Biochemist: Which surface of the target does the binder cover? We have an RNA-binding S4 domain protein from Acidobacteriota and a nanobody, each numbered sequentially along its chain.

Target: MRLDLFLKKVLIIKRRTLSQELIKSGRVFVNGSIAKPGKDIKEGDIIIFPLRKKKLTIKVKQIPKGNVKKGDELNYYEVLKEENIDE

Starting nanobody: DVQLVESGGGLVQAGGSLGLSCAASGTISSINVMGWYRQAPGKQREMVATSASNGIIIYADSAKGRFTISRDNAKNTVYLQMNSLKPEDTAVYYCNYFGVINRYNVAAYWGQGTQVTVSS

Folding the sequences together gives this model.
Amino acid sequence: MRLDLFLKKVLIIKRRTLSQELIKSGRVFVNGSIAKPGKDIKEGDIIIFPLRKKKLTIKVKQIPKGNVKKGDELNYYEVLKEENIDE
Amino acid sequence: DVQLVESGGGLVQAGGSLGLSCAASGTISSINVMGWYRQAPGKQREMVATSASNGIIIYADSAKGRFTISRDNAKNTVYLQMNSLKPEDTAVYYCNYFGVINRYNVAAYWGQGTQVTVSS
Repeated sequence: MRLDLFLKKVLIIKRRTLSQELIKSGRVFVNGSIAKPGKDIKEGDIIIFPLRKKKLTIKVKQIPKGNVKKGDELNYYEVLKEENIDE
Repeated sequence: DVQLVESGGGLVQAGGSLGLSCAASGTISSINVMGWYRQAPGKQREMVATSASNGIIIYADSAKGRFTISRDNAKNTVYLQMNSLKPEDTAVYYCNYFGVINRYNVAAYWGQGTQVTVSS
């Protein structure tokens, strides 16, 4: 699944176009590489990205095969850490 | 650790030009993103331009056509050339560095900021 679609599907980013803008800023990393919107995401991938005032590190648990219900997001990813990016 | 040294800020009249420089030193990751953010009084810090080590360059809409980011990888230095400056560009400009340590860790650093003031 594309990175930009994954972030939208698991309800991290509201719209796919906003997800693409975030990724194109060059500050999203997958397994230690600078990511592109079309990066293929699989189980076990580590994604690091800025969101609001924080830097989030997540691990992909599973790829959604359909719509993700609100409240089910954590079936698909685990939050490994959150850090303030202003310090 | 990474240290960032900014220079080139100052006072300029509207329509003028100004160049900013930011040199990174210390333990520099081969995979990194350097860029410029700005913060005007009472506003949130916003991205102006970023330059990734893989050659990707991004501009904010407010900077497109007027600002040019460039980098010298040998010197670990990023530059922001600002042309056609407007009073709305008045802000503290911060250098930012994101460097990959490993698949789980990316370090982030900020400069102290340099003031840019554009008078009408």

Structural biologist: It covers a helix end at K24 and S25, loop residues including R27, F29 and I34, strand residues including I46, I48, K55 and K81, and the tail around I85. Hydrophobic side chains lie among basic ones. All structures and binding effects here are computed, with no experimental measurement behind them.

Biochemist: What do the nanobody substitutions I58N and V106T do?

Structural biologist: The variant scores about level with the start, which remains the working design. In CDR2, N58 trades isoleucine's packing against target K24 and S25 for a hydrogen bond to the K24 backbone. In CDR3, T106 keeps target F29 and a hydrogen bond to K55 but loses I48. Polar gains may offset lost packing.

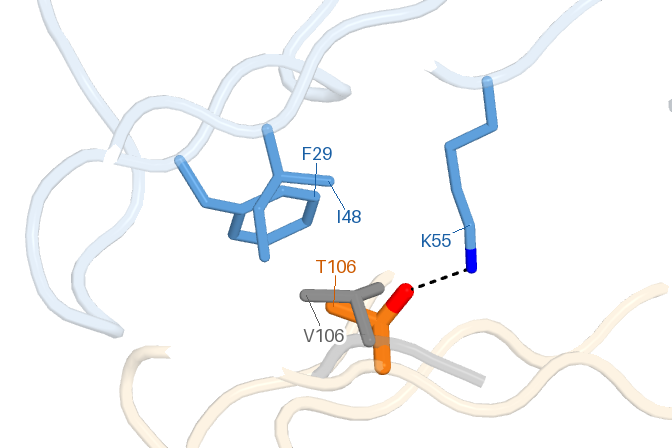
V106T near target F29, I48 and K55, with the old side chain gray, the new one orange and target residues blue. Each close-up shows one of several predicted models, with close polar atoms joined by dashes; the discussion ignores those that don't recur across predictions.

Biochemist: And R103H with Y104V, in CDR3?

Structural biologist: The modelled interface deteriorates sharply. R103 hydrogen-bonds to target N31 and the G44 backbone, while Y104 lies against I46 and L80. Shorter side chains may not reach those partners, but the variant cannot be placed reliably, so its contacts are unknown.

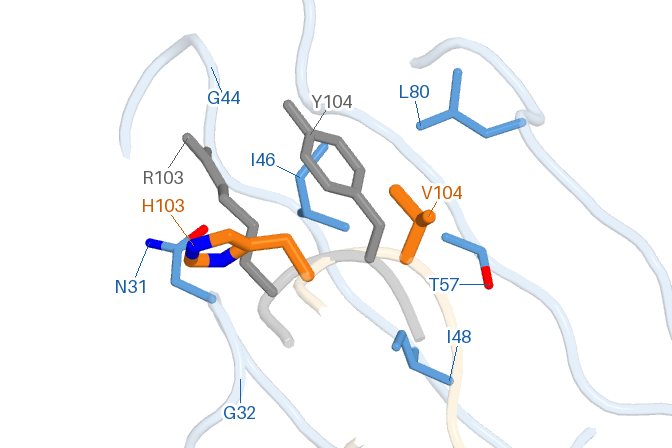
R103H and Y104V near target N31, G44, I46 and L80.

Biochemist: How about I58N with Y104E?

Structural biologist: Predicted binding is much stronger, and this becomes the working design. N58 rests against target K24 and S25, as isoleucine did. E104 keeps I46, gives up L80 and adds a backbone hydrogen bond to K81. An acid may suit the lysine-bearing surroundings, though no salt bridge appears. I58N's earlier neutral pairing points toward Y104E, without isolating it.

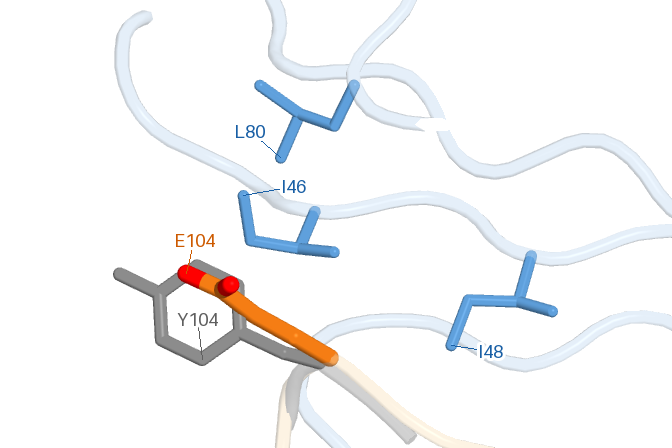
Y104E near target I46, I48 and L80.

Biochemist: What follows from I31G and V100S?

Structural biologist: Predicted affinity falls steeply, and the docking is uncertain. In the working design, I31 in CDR1 meets target I34, and V100 in CDR3 covers F29 and G32. Glycine and serine would both leave less hydrophobic surface against that loop.

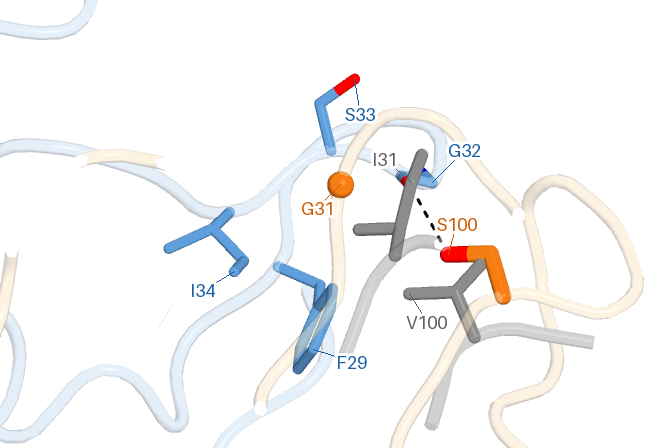
V100S and I31G near target F29, G32 and I34.

Biochemist: What about I31L with R103M?

Structural biologist: It scores far below the working design, with no dependable placement. Leucine reshapes the side chain facing target I34. Methionine might preserve arginine's packing against N31 and I46, but cannot donate its hydrogen bonds, a plausible cost that histidine could share through shorter reach.

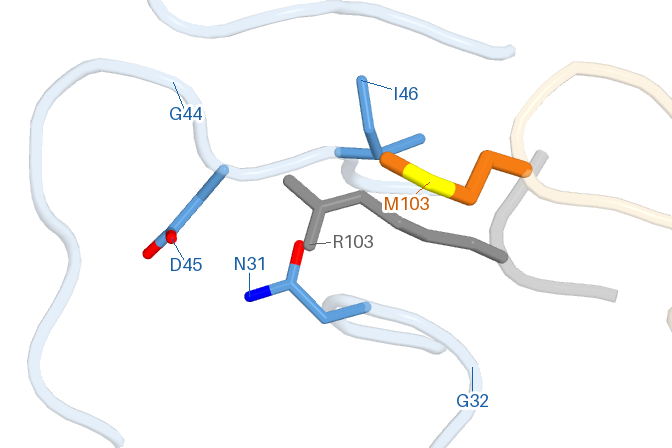
R103M near target N31, G44 and I46.

Biochemist: And S53T with V106I?

Structural biologist: Predicted binding is much weaker, and the binder's position is unresolved. S53 in CDR2 only grazes target I34, whereas V106 sits against F29 and I48 with its backbone bonded to K55. An extra carbon might crowd that site, though either substitution could be responsible.

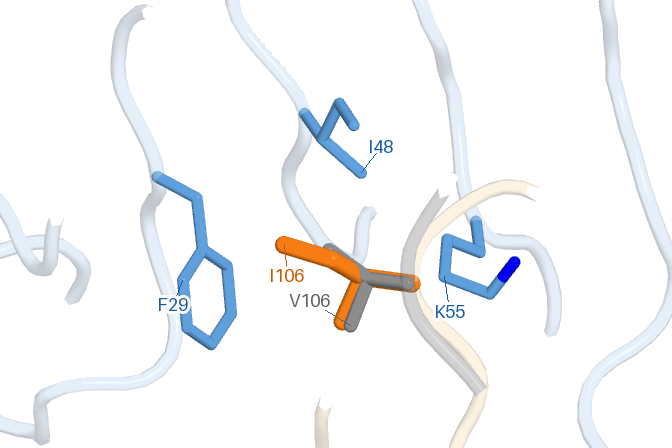
V106I overlaid on the working design's pose, near target F29, I48 and K55.

Biochemist: How do S53H and E104I fare?

Structural biologist: The modelled interface deteriorates badly, leaving no trustworthy arrangement. Histidine adds bulk near target I34. Isoleucine removes the charge beside I46, and its branching might disturb the backbone that bonds to K81. Valine, also branched, appeared here in another low-scoring pair.

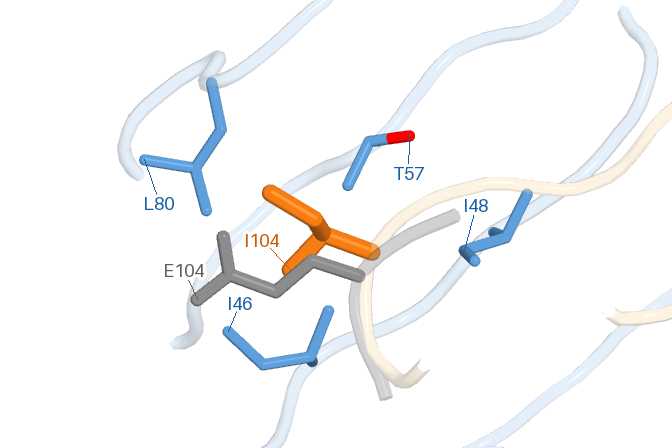
E104I near target I46, I48, T57 and L80.

Biochemist: What happens with N105T and A108D in CDR3?

Structural biologist: Predicted affinity drops a long way. T105 retains asparagine's hydrogen bond to target K81. D108 loses alanine's contact with I85 and only skims R27 and K55, while binder V33 loses target G26. Packing seems to be surrendered without a firm charge pair in return.

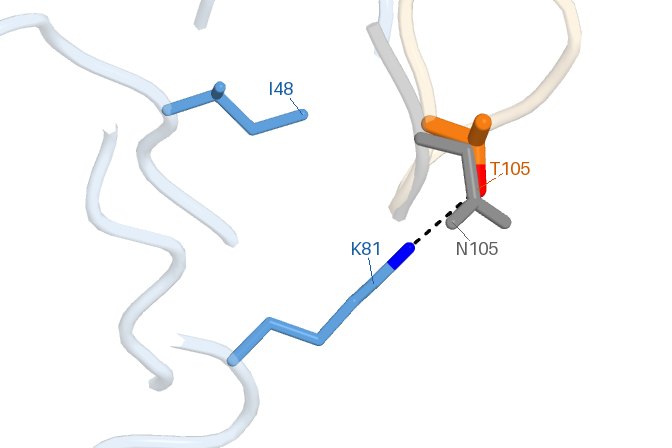
N105T near target I48 and K81.

Biochemist: And I31L with Y109S?

Structural biologist: This variant scores below the working design. L31 still meets target I34, and CDR3 position 109 has no lasting target contact as either tyrosine or serine. The contacts do not explain the decline.

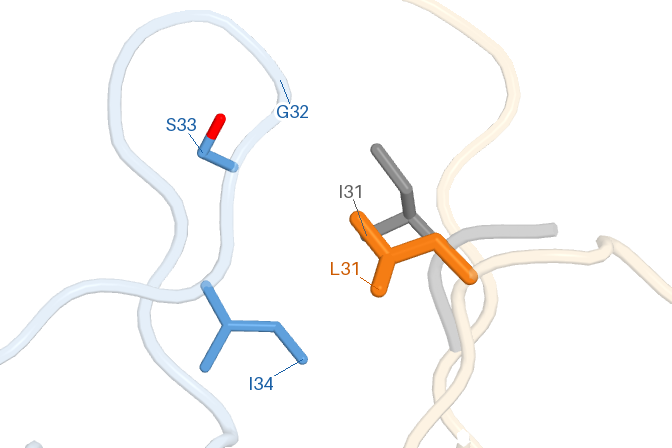
I31L near target G32, S33 and I34.

Biochemist: What do I56F and V100L give?

Structural biologist: Much weaker predicted binding. In CDR2, I56 lightly brushes target K24 and K36, whereas F56 leans on K36. L100 keeps F29 and G32. Binder T50 gains packing with S25 and E104 a backbone bond to T57, but R103 loses its hydrogen bonds and its I46 contact. The added bulk may shift CDR3.

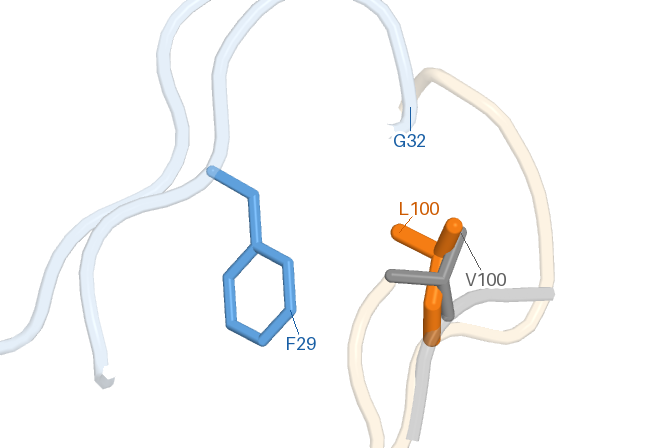
V100L near target F29 and G32.

Biochemist: How about I56N with Y109W?

Structural biologist: Again the modelled interface deteriorates greatly. N56 has only a glancing contact with target K36, and W109, like tyrosine, finds no steady partner. Binder R103 loses target I46 and its bond to the G44 backbone, so the cost may be indirect.

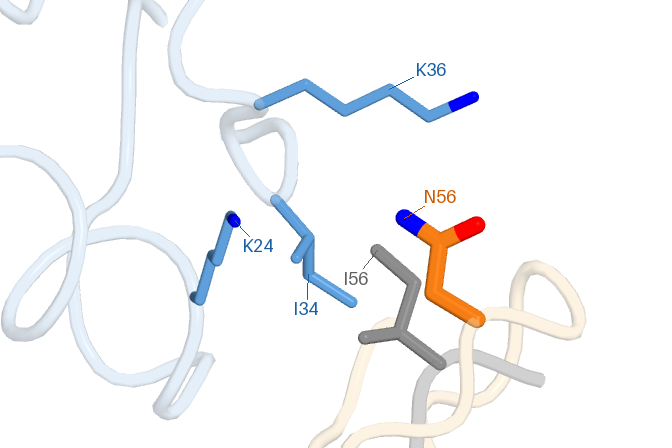
I56N near target K24, I34 and K36.

Biochemist: And S53A with N102G?

Structural biologist: The pair scores far lower, without a reliable docking. S53 and CDR3's N102 make only marginal contact with target I34 and G32 respectively, which explains little. Glycine might make the loop too flexible.

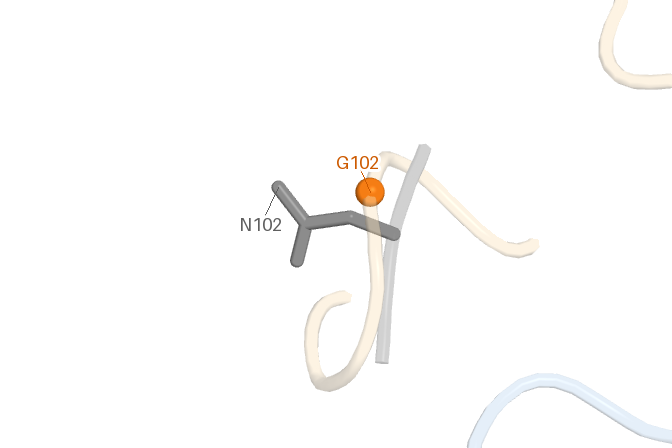
N102G overlaid on the working design's pose, with no target residue close enough to draw.

Biochemist: What about V33I with N102S?

Structural biologist: Predicted affinity falls sharply, and the placement is unclear. V33 in CDR1 fits against target G26 and I34, where isoleucine may be too large. Alternatively, N102 may support its loop in a way that neither serine nor glycine does.

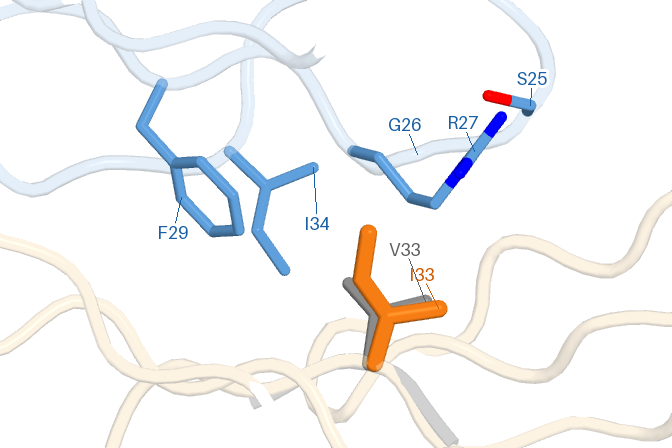
V33I overlaid on the working design's pose, near target G26, F29 and I34.

Biochemist: What comes of V106T with A108S?

Structural biologist: The modelled interface deteriorates heavily. T106 hydrogen-bonds to target K55 but loses F29 and I48, and S108 loses I85. Binder F98 gains K55, yet V33 comes away from G26 and I34, and framework Y37 stops packing against R27. V106T was tolerated alongside I58N, so its effect may depend on context.

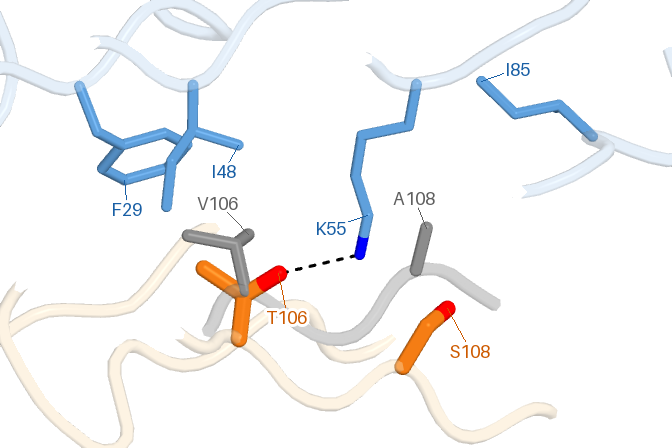
V106T and A108S near target F29, I48, K55 and I85.

Biochemist: And I56T with V106S?

Structural biologist: Predicted binding is far weaker, with no settled orientation. Threonine shortens a side chain already only loosely touching target K24 and K36. Serine removes much of the nonpolar surface that valine offers F29 and I48, perhaps the greater cost.

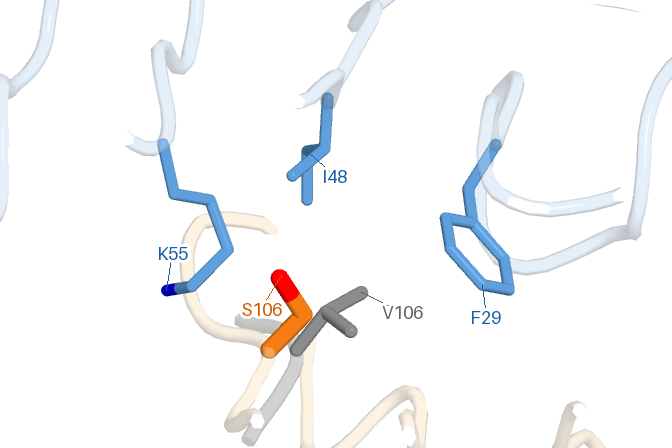
V106S overlaid on the working design's pose, near target F29, I48 and K55.

Biochemist: How does N58A with F98L compare?

Structural biologist: It scores far below the working design and cannot be positioned with confidence. Alanine offers target K24 and S25 less than asparagine. F98 in CDR3 spans R27, F29 and P50, and leucine lacks the flat ring that suits arginine and aromatic neighbours.

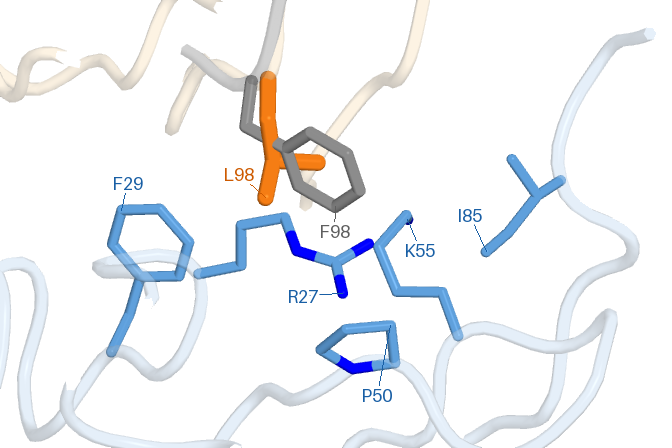
F98L overlaid on the working design's pose, near target R27, F29 and P50.

Biochemist: What about T50S with Y109P?

Structural biologist: Predicted affinity falls greatly, and the geometry is uncertain. T50 in CDR2 hydrogen-bonds to the target's S25 backbone, which serine could in principle also do. Y109 has no stable target contact, but proline could distort the base of CDR3.

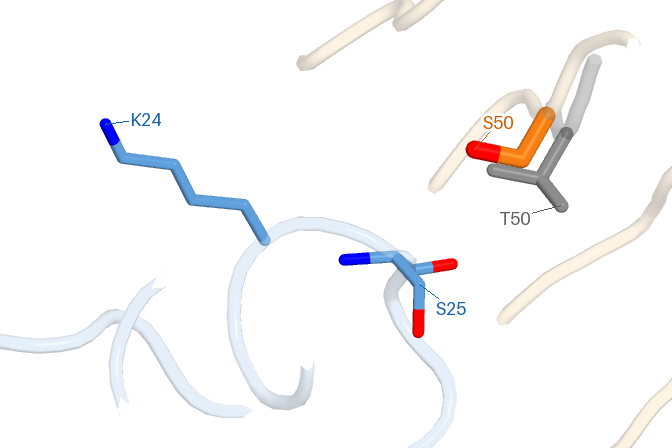
T50S overlaid on the working design's pose, near target K24 and S25.

Biochemist: And I56R with A108D?

Structural biologist: The modelled interface improves, making this the working design. Where isoleucine only brushed target K24 and K36, R56 reaches the backbones of I23 and A35 with hydrogen bonds. D108 exchanges alanine's I85 contact for a salt bridge with K55. That bridge was absent alongside N105T, so aspartate's value seems to depend on context, and neither substitution earns sole credit.

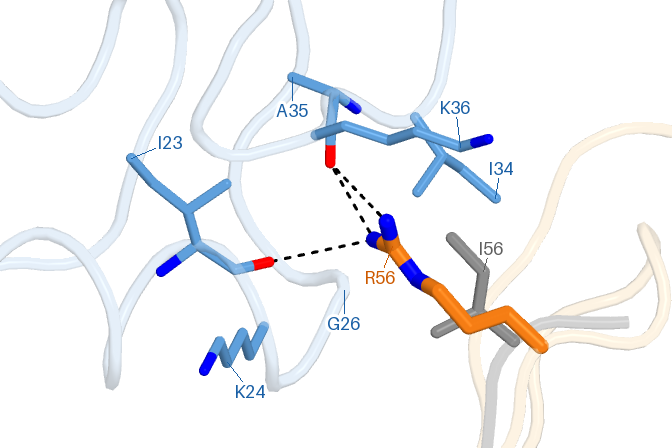
I56R near target I23, K24, A35 and K36.

Biochemist: Which design is best overall?

Structural biologist: That one, carrying I56R, I58N, Y104E and A108D. It scores far above the start, although its predicted interface is only moderately confident.

Final nanobody: DVQLVESGGGLVQAGGSLGLSCAASGTISSINVMGWYRQAPGKQREMVATSASNGRINYADSAKGRFTISRDNAKNTVYLQMNSLKPEDTAVYYCNYFGVINRENVADYWGQGTQVTVSS

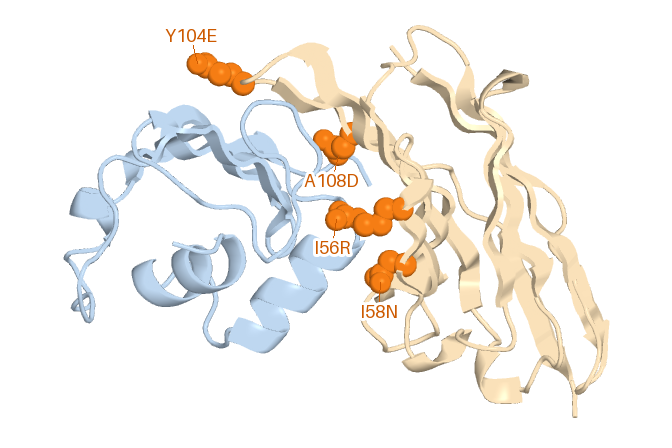
The final complex, with the target pale blue, the binder pale orange and side chains that differ from the start as orange spheres.

Biochemist: So what does this target want from a binder?

Structural biologist: The predictions favor a closely fitted hydrophobic centre: binder I31 and V33 against target I34, aromatic F98 against R27 and F29, and valines at 100 and 106 around F29. Framework Y37 and W110 hold R27 and the tail.

Around that centre, they favor polar side chains that reach specific partners. These are binder R56 for the I23 and A35 backbones, T50 for the S25 backbone, R103 for N31 and G44, N105 for K81, and D108 where it can pair with K55. They also favor E104 beside I46, and accept N58 beside K24.

Since substitutions came in pairs, the cautions are tentative. The predictions argue against shrinking or enlarging the central hydrophobic residues, disturbing R103, putting branched hydrophobic residues at 104, and assuming that positions with little target contact, such as 53, 102 and 109, are free to change.